The target is a hypervirulence associated protein TUDOR domain-containing protein from Burkholderiaceae, and the sequence used here may be one domain of it: MNQRLKPHDPVAWQTPQGETHGQVTRVIKHATTVRGRHVAASPEAPSYEVQSAKSGKHAVHRASALHKRSGR

Its binding site combines strands and loops. The target's strands supply Arg37, His38, Val39, Ser47, Lys57, Ala59, Val60 and His61, and its loops supply Thr15, Pro16, Gln17, Ala40 and Arg62.

We start from a helical minibinder of 94 residues: SQEEAIRELRETVVQIKAIVGKLERKAEERGDPKLLKAVRNAYAEIESIEADIARLAKKLAAGPSRKLRADLEDLLIPAWNLLDIMEDVYEDVQ

The two are predicted to dock like this:
């Protein structure tokens, strides 16, 4: 299933330390630079910037790496 | 270029291995099983990224394409994420 995420969506993803969670902060639908790095993206294959609830740090992920957390 | 993307991927992997190696030594010094598990998980991800680099490098030898460029750029994302998270883990354990 092709997942479409929106800003503020709660999400989880895997790290070497285990699963972590946070929220989507930006939907990237066109190639752009994020923290000095070129991030490829298109409307058909967006990338997502997320913010960790645990660390407060930002990362970029493809939809396939993120799991939308259901409303409780 | 696509050659430049492969070079950047390989350089990123070298950097990841360097920091994970430092983490491994730290985890062994402390006898920290959670950190050792994170190191093992990181090595597994490195192997996956290296396999993907090798696969895409073979495709480049057959000729560049827009799809190959997209695939290389898509692989840079998880490589950068791994480098960043392992650097953060190392900073936290010092």
């Amino acid at each position: 299933m092709n997942q479409r995420l929106k800003p503020h969506d709660p999400v989880a993803w895997q790290t070497p330390q285990g699963e972590t969670h946070g929220q989507v902060t930006r939907v990237i639908k066109h190639a752009t630079t994020v923290r000095g790095r070129h991030v490829a993206a298109s409307p058909e294959a967006p990338s997502y910037e997320v913010q960790s609830a645990k660390s407060g740090k930002h990362a970029v992920h493809r939809a396939s790496a993120l799991h939308k957390r259901s409303g409780r | 270029s696509q050659e430049e993307a492969i070079r950047e991927l390989r350089e990123t992997v070298v950097q990841i291995k360097a920091i994970v190696g430092k983490l491994e030594r730290k985890a062994e010094e402390r006898g920290d099983p959670k950190l050792l598990k994170a190191v093992r998980n990181a090595y597994a991800e490195i192997e996956s990224i290296e396999a993907d680099i090798a696969r895409l490098a073979k495709k480049l030898a057959a000729g560049p394409s827009r799809k190959l460029r997209a695939d290389l750029e898509d692989l840079l994302i998880p490589a950068w994420n791994l480098l960043d998270i392992m650097e953060d883990v190392y900073e936290d354990v010092q």

Helices 2 and 3 of the binder face the site. Each candidate carries one or more mutations of the parent sequence, meaning the best binder design so far. Every structure and every change in binding described here is computed by a model, and none is measured.

In helix 3, the binder's Ile85 rests against the target's Pro16. How would I85V change the interaction? It likely wouldn't: predicted binding is about the same, so we keep the parent sequence. Valine only grazes the target's Thr15 and Pro16, which suggests that isoleucine's extra carbon contributes little.

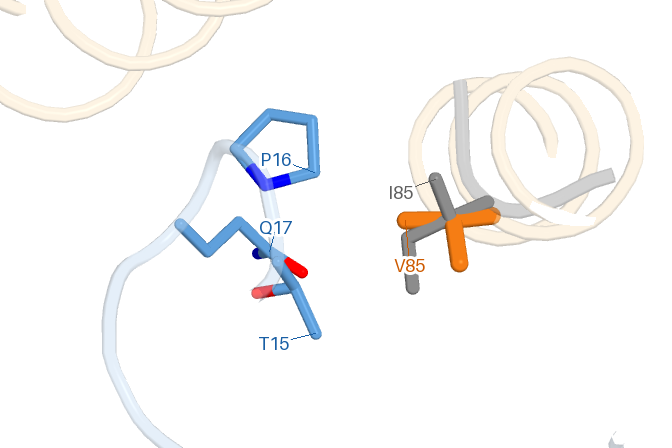
I85V beside the target's Thr15, Pro16 and Gln17, with the old side chain in gray, the new one in orange and target residues in blue. These views use one predicted model apiece and draw its polar contacts as dashes; some don't hold up in repeat predictions, and the text doesn't count them.

The binder's Ala38, in helix 2, lies against the target's Pro16 and Gln17. How would binding shift with A38F? It would likely weaken a great deal, and the mutation is dropped. The model cannot place this candidate reliably on the target. A phenyl ring may simply be too large for a spot where a methyl group already meets the loop.

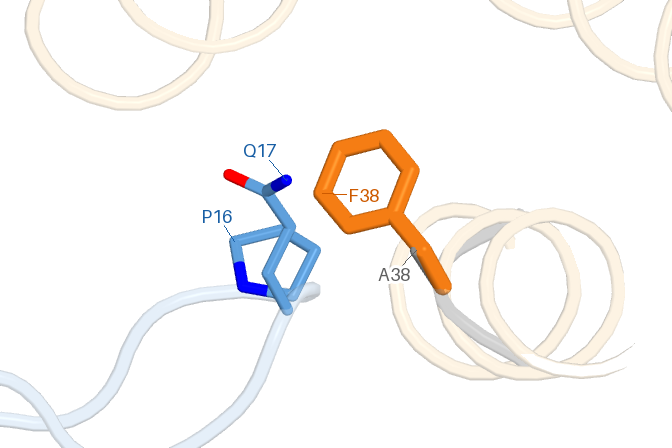
A38F, laid onto the parent's pose, with the target's Pro16 and Gln17.

The binder's Ile77, in helix 3, leans on the target's Arg62. Does I77G weaken binding? Yes, severely in the prediction, so isoleucine stays. No dependable bound arrangement emerges. Glycine removes the packing side chain and also tends to loosen a helix, and either effect could be responsible.

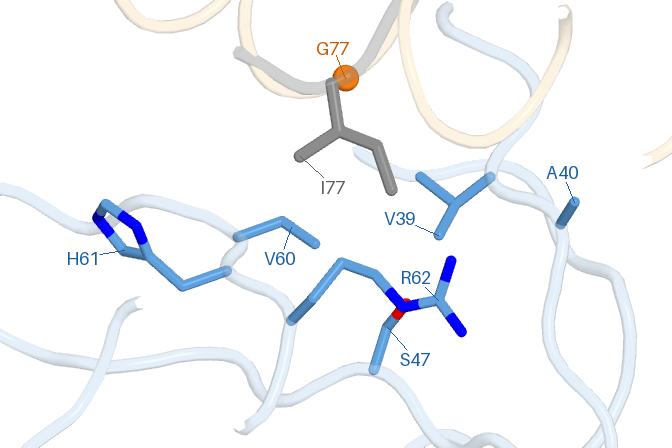
I77G, laid onto the parent's pose, with the target's Val39, Ala40, Ser47, Val60, His61 and Arg62.

The binder's Glu45, in helix 2, just brushes the target's Pro16, while its Asp88, in helix 3, packs against the target's Lys57 and forms a salt bridge with it. What is the verdict on E45S/D88Q? Highly detrimental to predicted binding, and neither mutation is kept. The model is unsure where the binder sits. Losing the charge pair is a plausible cause, but with two acids removed together we cannot assign the blame.

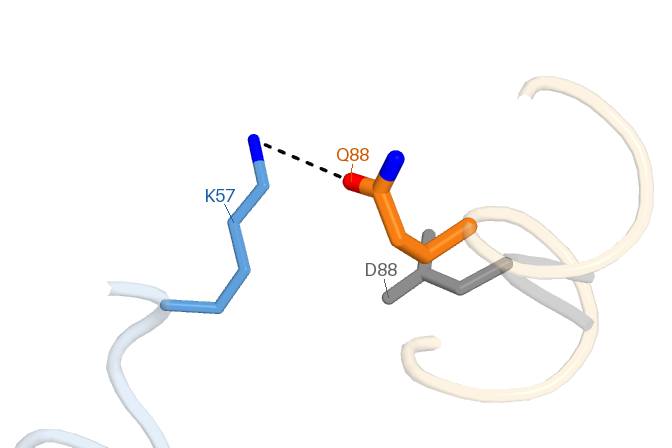
D88Q with the target's Lys57.

The binder's Asn81, in helix 3, makes a hydrogen bond to the backbone of the target's Val60. Up, down or flat: where does N81S take binding? Far down, by the prediction, and the parent sequence stands. The complex no longer has a trustworthy geometry. Serine can form hydrogen bonds too, but it is shorter and probably cannot reach the strand as the amide does.

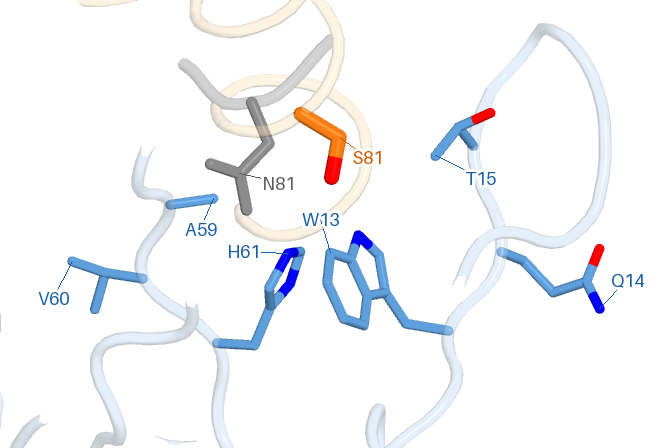
N81S with the target's Trp13, Gln14, Thr15, Ala59, Val60 and His61.

Along helix 3, the binder's Glu73 touches the target's Ala40, and its Ile85 touches the target's Pro16. What should we make of E73D/I85H? It is favourable: predicted binding improves, and this candidate becomes the parent sequence. The binder's Asp73 still meets Ala40, while its His85 packs against the target's Thr15 and Pro16 and hydrogen bonds to Gln17. Histidine offers both a flat face and polar nitrogens, which may suit this partly polar loop, although the pair does not tell us how much each mutation contributes.

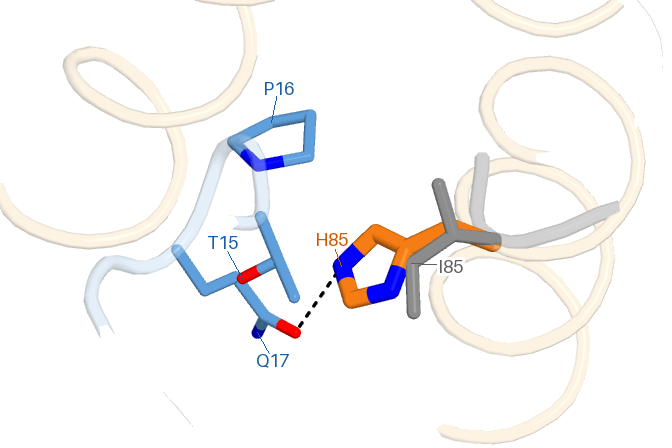
I85H with the target's Thr15, Pro16 and Gln17.

In this new parent sequence, the binder's Ile77 sits against the target's Val60. How would I77L change the interaction? It is predicted to strengthen it, and leucine is carried forward. The binder's Leu77 reaches both Val60 and Arg62 of the target, although its Ala42 loses contact with the target's Pro16. Moving the branch one carbon outward probably lets a side chain of the same size fit better between the valine and the arginine's hydrocarbon stem.

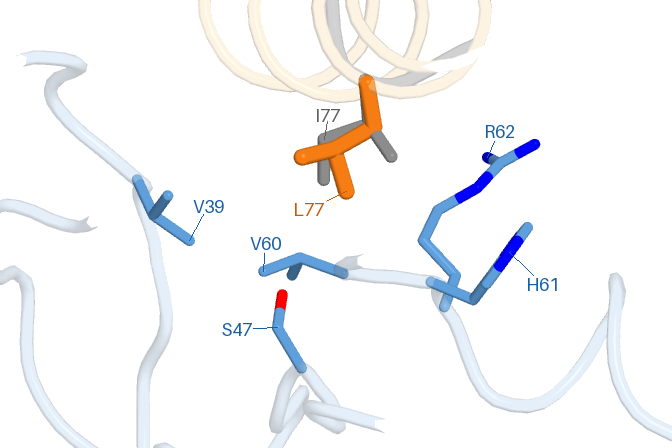
I77L with the target's Val39, Ser47, Val60, His61 and Arg62.

The binder's Asn81 still bonds to the backbone of the target's Val60. How would binding shift if the binder took on N81A? It would likely weaken sharply, so asparagine remains. The model finds no convincing way to dock this candidate. Alanine suits a helix, but its side chain cannot make a hydrogen bond, and together with the serine result this points to a need for the amide.

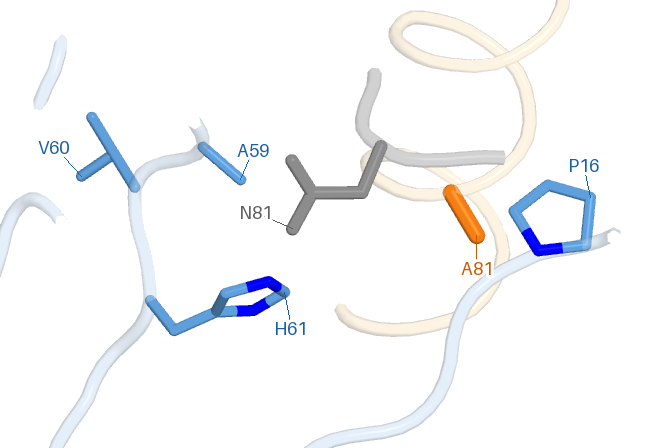
N81A with the target's Pro16, Ala59, Val60 and His61.

In helix 2, the binder's Ala38 now touches the target's Gln17, and its Glu47 has no lasting contact with the target. Does A38T/E47R weaken binding? Yes, the model says it does, and the pair is set aside. The binder's Thr38 touches both Pro16 and Gln17 of the target, while its Arg47 finds no regular partner. Either crowding at the loop or the charge reversal could be at fault.

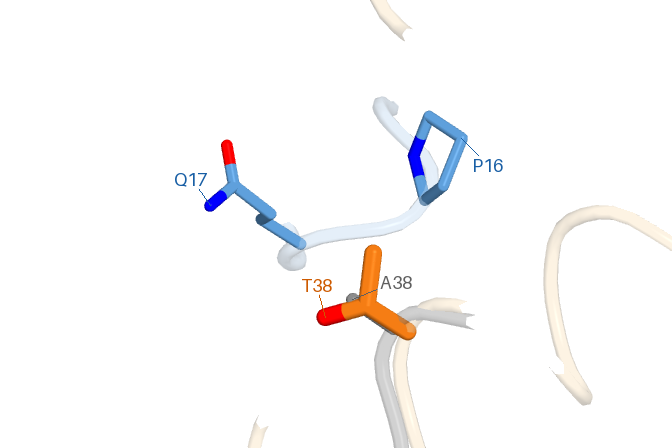
A38T with the target's Pro16 and Gln17.

The binder's Ala79 belongs to helix 3 but does not consistently touch the target. Your verdict on A79V? Detrimental in the prediction, so we keep alanine. Valine makes no stable contact either, and the contacts do not explain the loss. One possibility is that its branched side chain sits less comfortably in the helix.

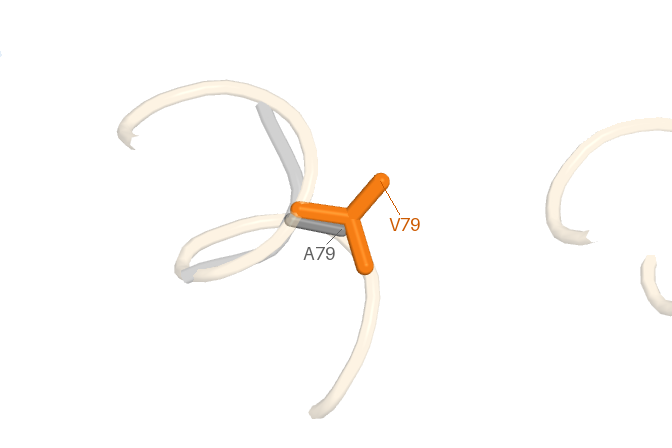
A79V, with no target residue close enough to be drawn.

Return to the binder's Ala38, next to the target's Gln17. Is binding up, down or flat with A38T alone? Down, as modelled, and the parent sequence is unchanged. Threonine again touches the target's Pro16 and Gln17, so this mutation can do harm without E47R, even while adding a contact. Considering phenylalanine too, we can infer that the position has little room to spare.

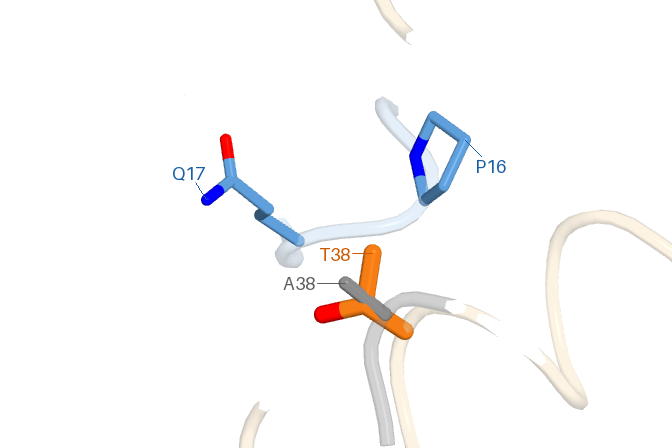
A38T with the target's Pro16 and Gln17.

The binder's Ala38 meets the target's Gln17, and its Asn81 bonds to the target's Val60 backbone. What's the verdict on A38T/N81A? Very unfavourable, with much weaker predicted binding, and neither is adopted. The binder's placement becomes uncertain, as it does with N81A alone. The missing hydrogen bond therefore probably accounts for most of the damage.

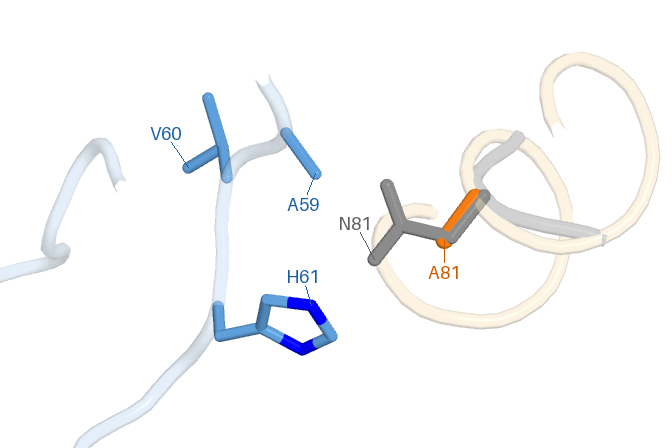
N81A, laid onto the parent's pose, with the target's Ala59, Val60 and His61.

The binder's Ile53, in helix 2, has no regular partner on the target. How would I53T change the interaction? It likely wouldn't, and with predicted binding about level, the parent sequence stays. Threonine also makes no lasting contact, which may be why a smaller, more polar residue is tolerated.

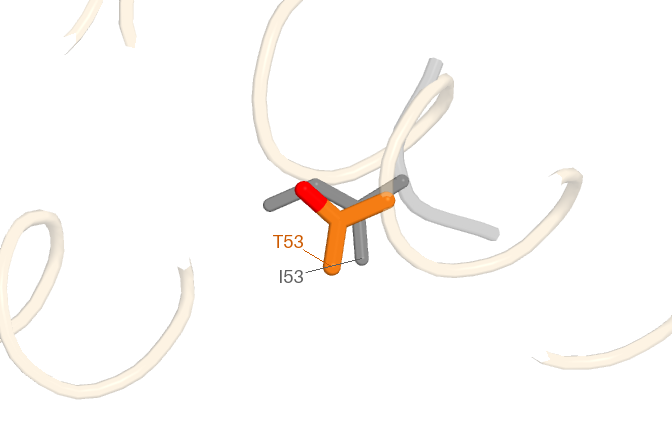
I53T, with no target residue near enough to be shown.

The binder's Ala38 touches the target's Gln17, and its Leu77 spans the target's Val60 and Arg62. How would binding shift with A38T/L77I? It would likely weaken, and we leave this candidate behind. Threonine contacts the target's Pro16 and Gln17, while isoleucine keeps Arg62 but loses Val60. That fits the earlier preference for leucine, but A38T is harmful by itself, so the share due to L77I is unclear.

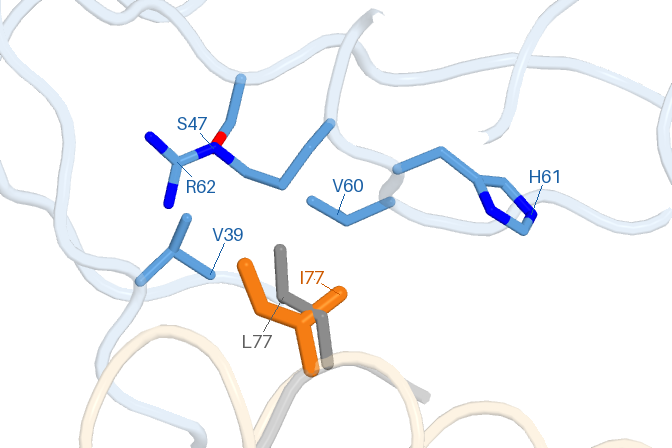
L77I with the target's Val39, Ser47, Val60, His61 and Arg62.

The binder's Asp88 lies against the target's Lys57 and pairs with its charge. Does D88N weaken binding? Yes, it is predicted to, so aspartate is retained. Asparagine still touches Lys57 but forms no salt bridge. Elsewhere, the binder's Asp84 loses its salt bridge to the target's Arg37, its Trp80 trades the target's His38 for Val34 and Arg35, and its Leu77 picks up the target's His61. Since asparagine has nearly the shape of aspartate, the charge seems to be what helps hold helix 3 in position.

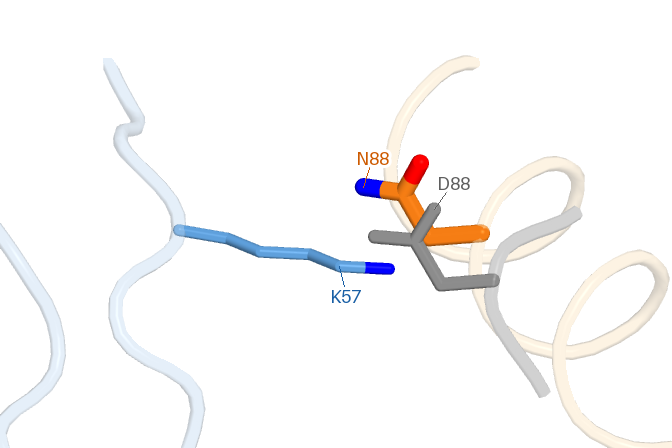
D88N with the target's Lys57.

Over in helix 1, the binder's Glu4 makes no sustained contact with the target. How do you judge E4A? Neutral, according to the model, and it is not carried forward. Alanine does not engage the target either, so this particular charge probably matters little to the interface.

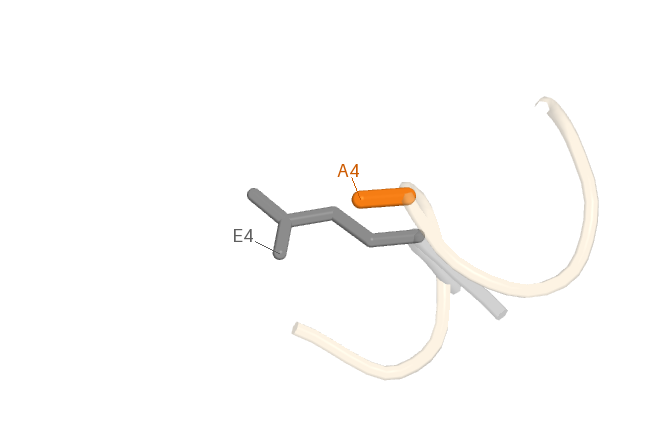
E4A, with no target residue close enough to be drawn.

The binder's Leu23, also in helix 1, has no consistent target contact, whereas its Asn81 bonds to the target's Val60 backbone. Up, down or flat for L23I/N81A? Steeply down in the prediction, and the parent sequence holds. The model cannot settle on a bound position. N81A alone does the same, so we learn little about L23I.

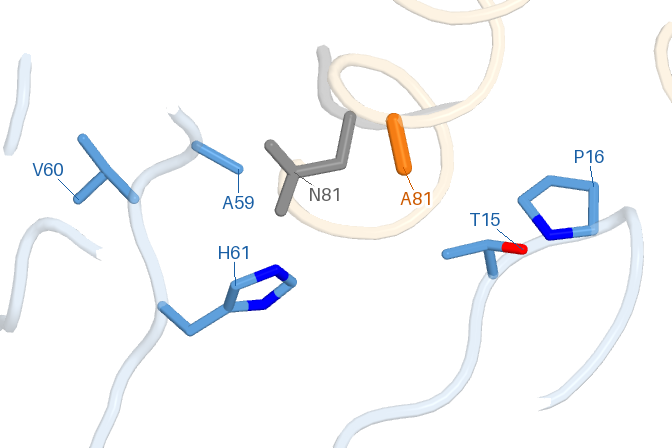
N81A with the target's Thr15, Pro16, Ala59, Val60 and His61.

The binder's Asp73 rests on the target's Ala40. What's the verdict on D73E, which restores the starting residue? Strongly unfavourable, with far weaker predicted binding, so aspartate stays. Glutamate still touches Ala40, the binder's Ala42 regains the target's Pro16, and its Asn81 gains a hydrogen bond to the target's His61. These contacts do not explain the drop. The shorter acid evidently matters alongside the binder's Leu77 and His85, perhaps because an extra carbon alters how the helix is seated.

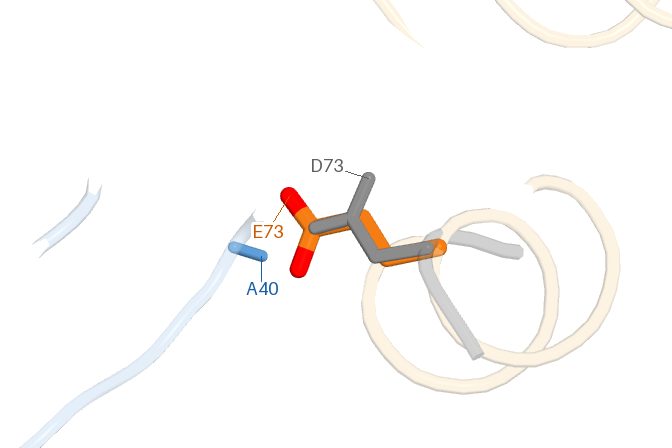
D73E with the target's Ala40.

The best design overall is E73D/I77L/I85H, which has a confidently modelled interface and far better predicted binding than the start: SQEEAIRELRETVVQIKAIVGKLERKAEERGDPKLLKAVRNAYAEIESIEADIARLAKKLAAGPSRKLRADLDDLLLPAWNLLDHMEDVYEDVQ

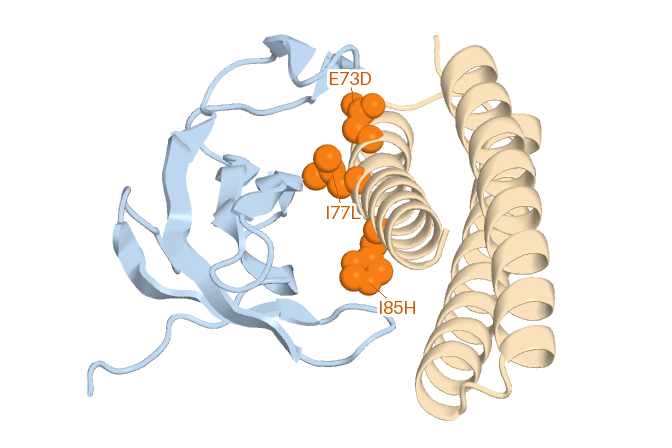
The whole final complex, with the target in pale blue, the binder in pale orange and the side chains that differ from the start as orange spheres.

So what does this target want from a binder? The predictions favour an interface carried mainly by helix 3, with the binder's Asn81 hydrogen bonding to the backbone of the target's Val60. They prefer leucine at binder position 77, across the target's Val60 and Arg62, and the short acid aspartate at 73, beside the target's Ala40. Histidine at 85 fits the target's loop from Thr15 to Gln17, though its benefit is never tested alone.

The predictions also favour a negative charge at binder position 88, opposite the target's Lys57. In the modelled complex, the binder's Asp74 and Asp84 likewise pair with the target's Arg62 and Arg37, its Trp80 covers the target's Arg37 and His38, and its Asn41, Leu82 and Met86 gather around the target's Pro16, although no candidate tests those six positions.

The binder changes to avoid, on these predictions, are replacing Ala38 or Ala79 with something bulkier, stripping the side chain at 77, shortening Asn81, neutralising Asp88 and lengthening Asp73. What they favour is a side chain of the appropriate length, shape and charge at each position, since additional contacts alone do not ensure stronger predicted binding.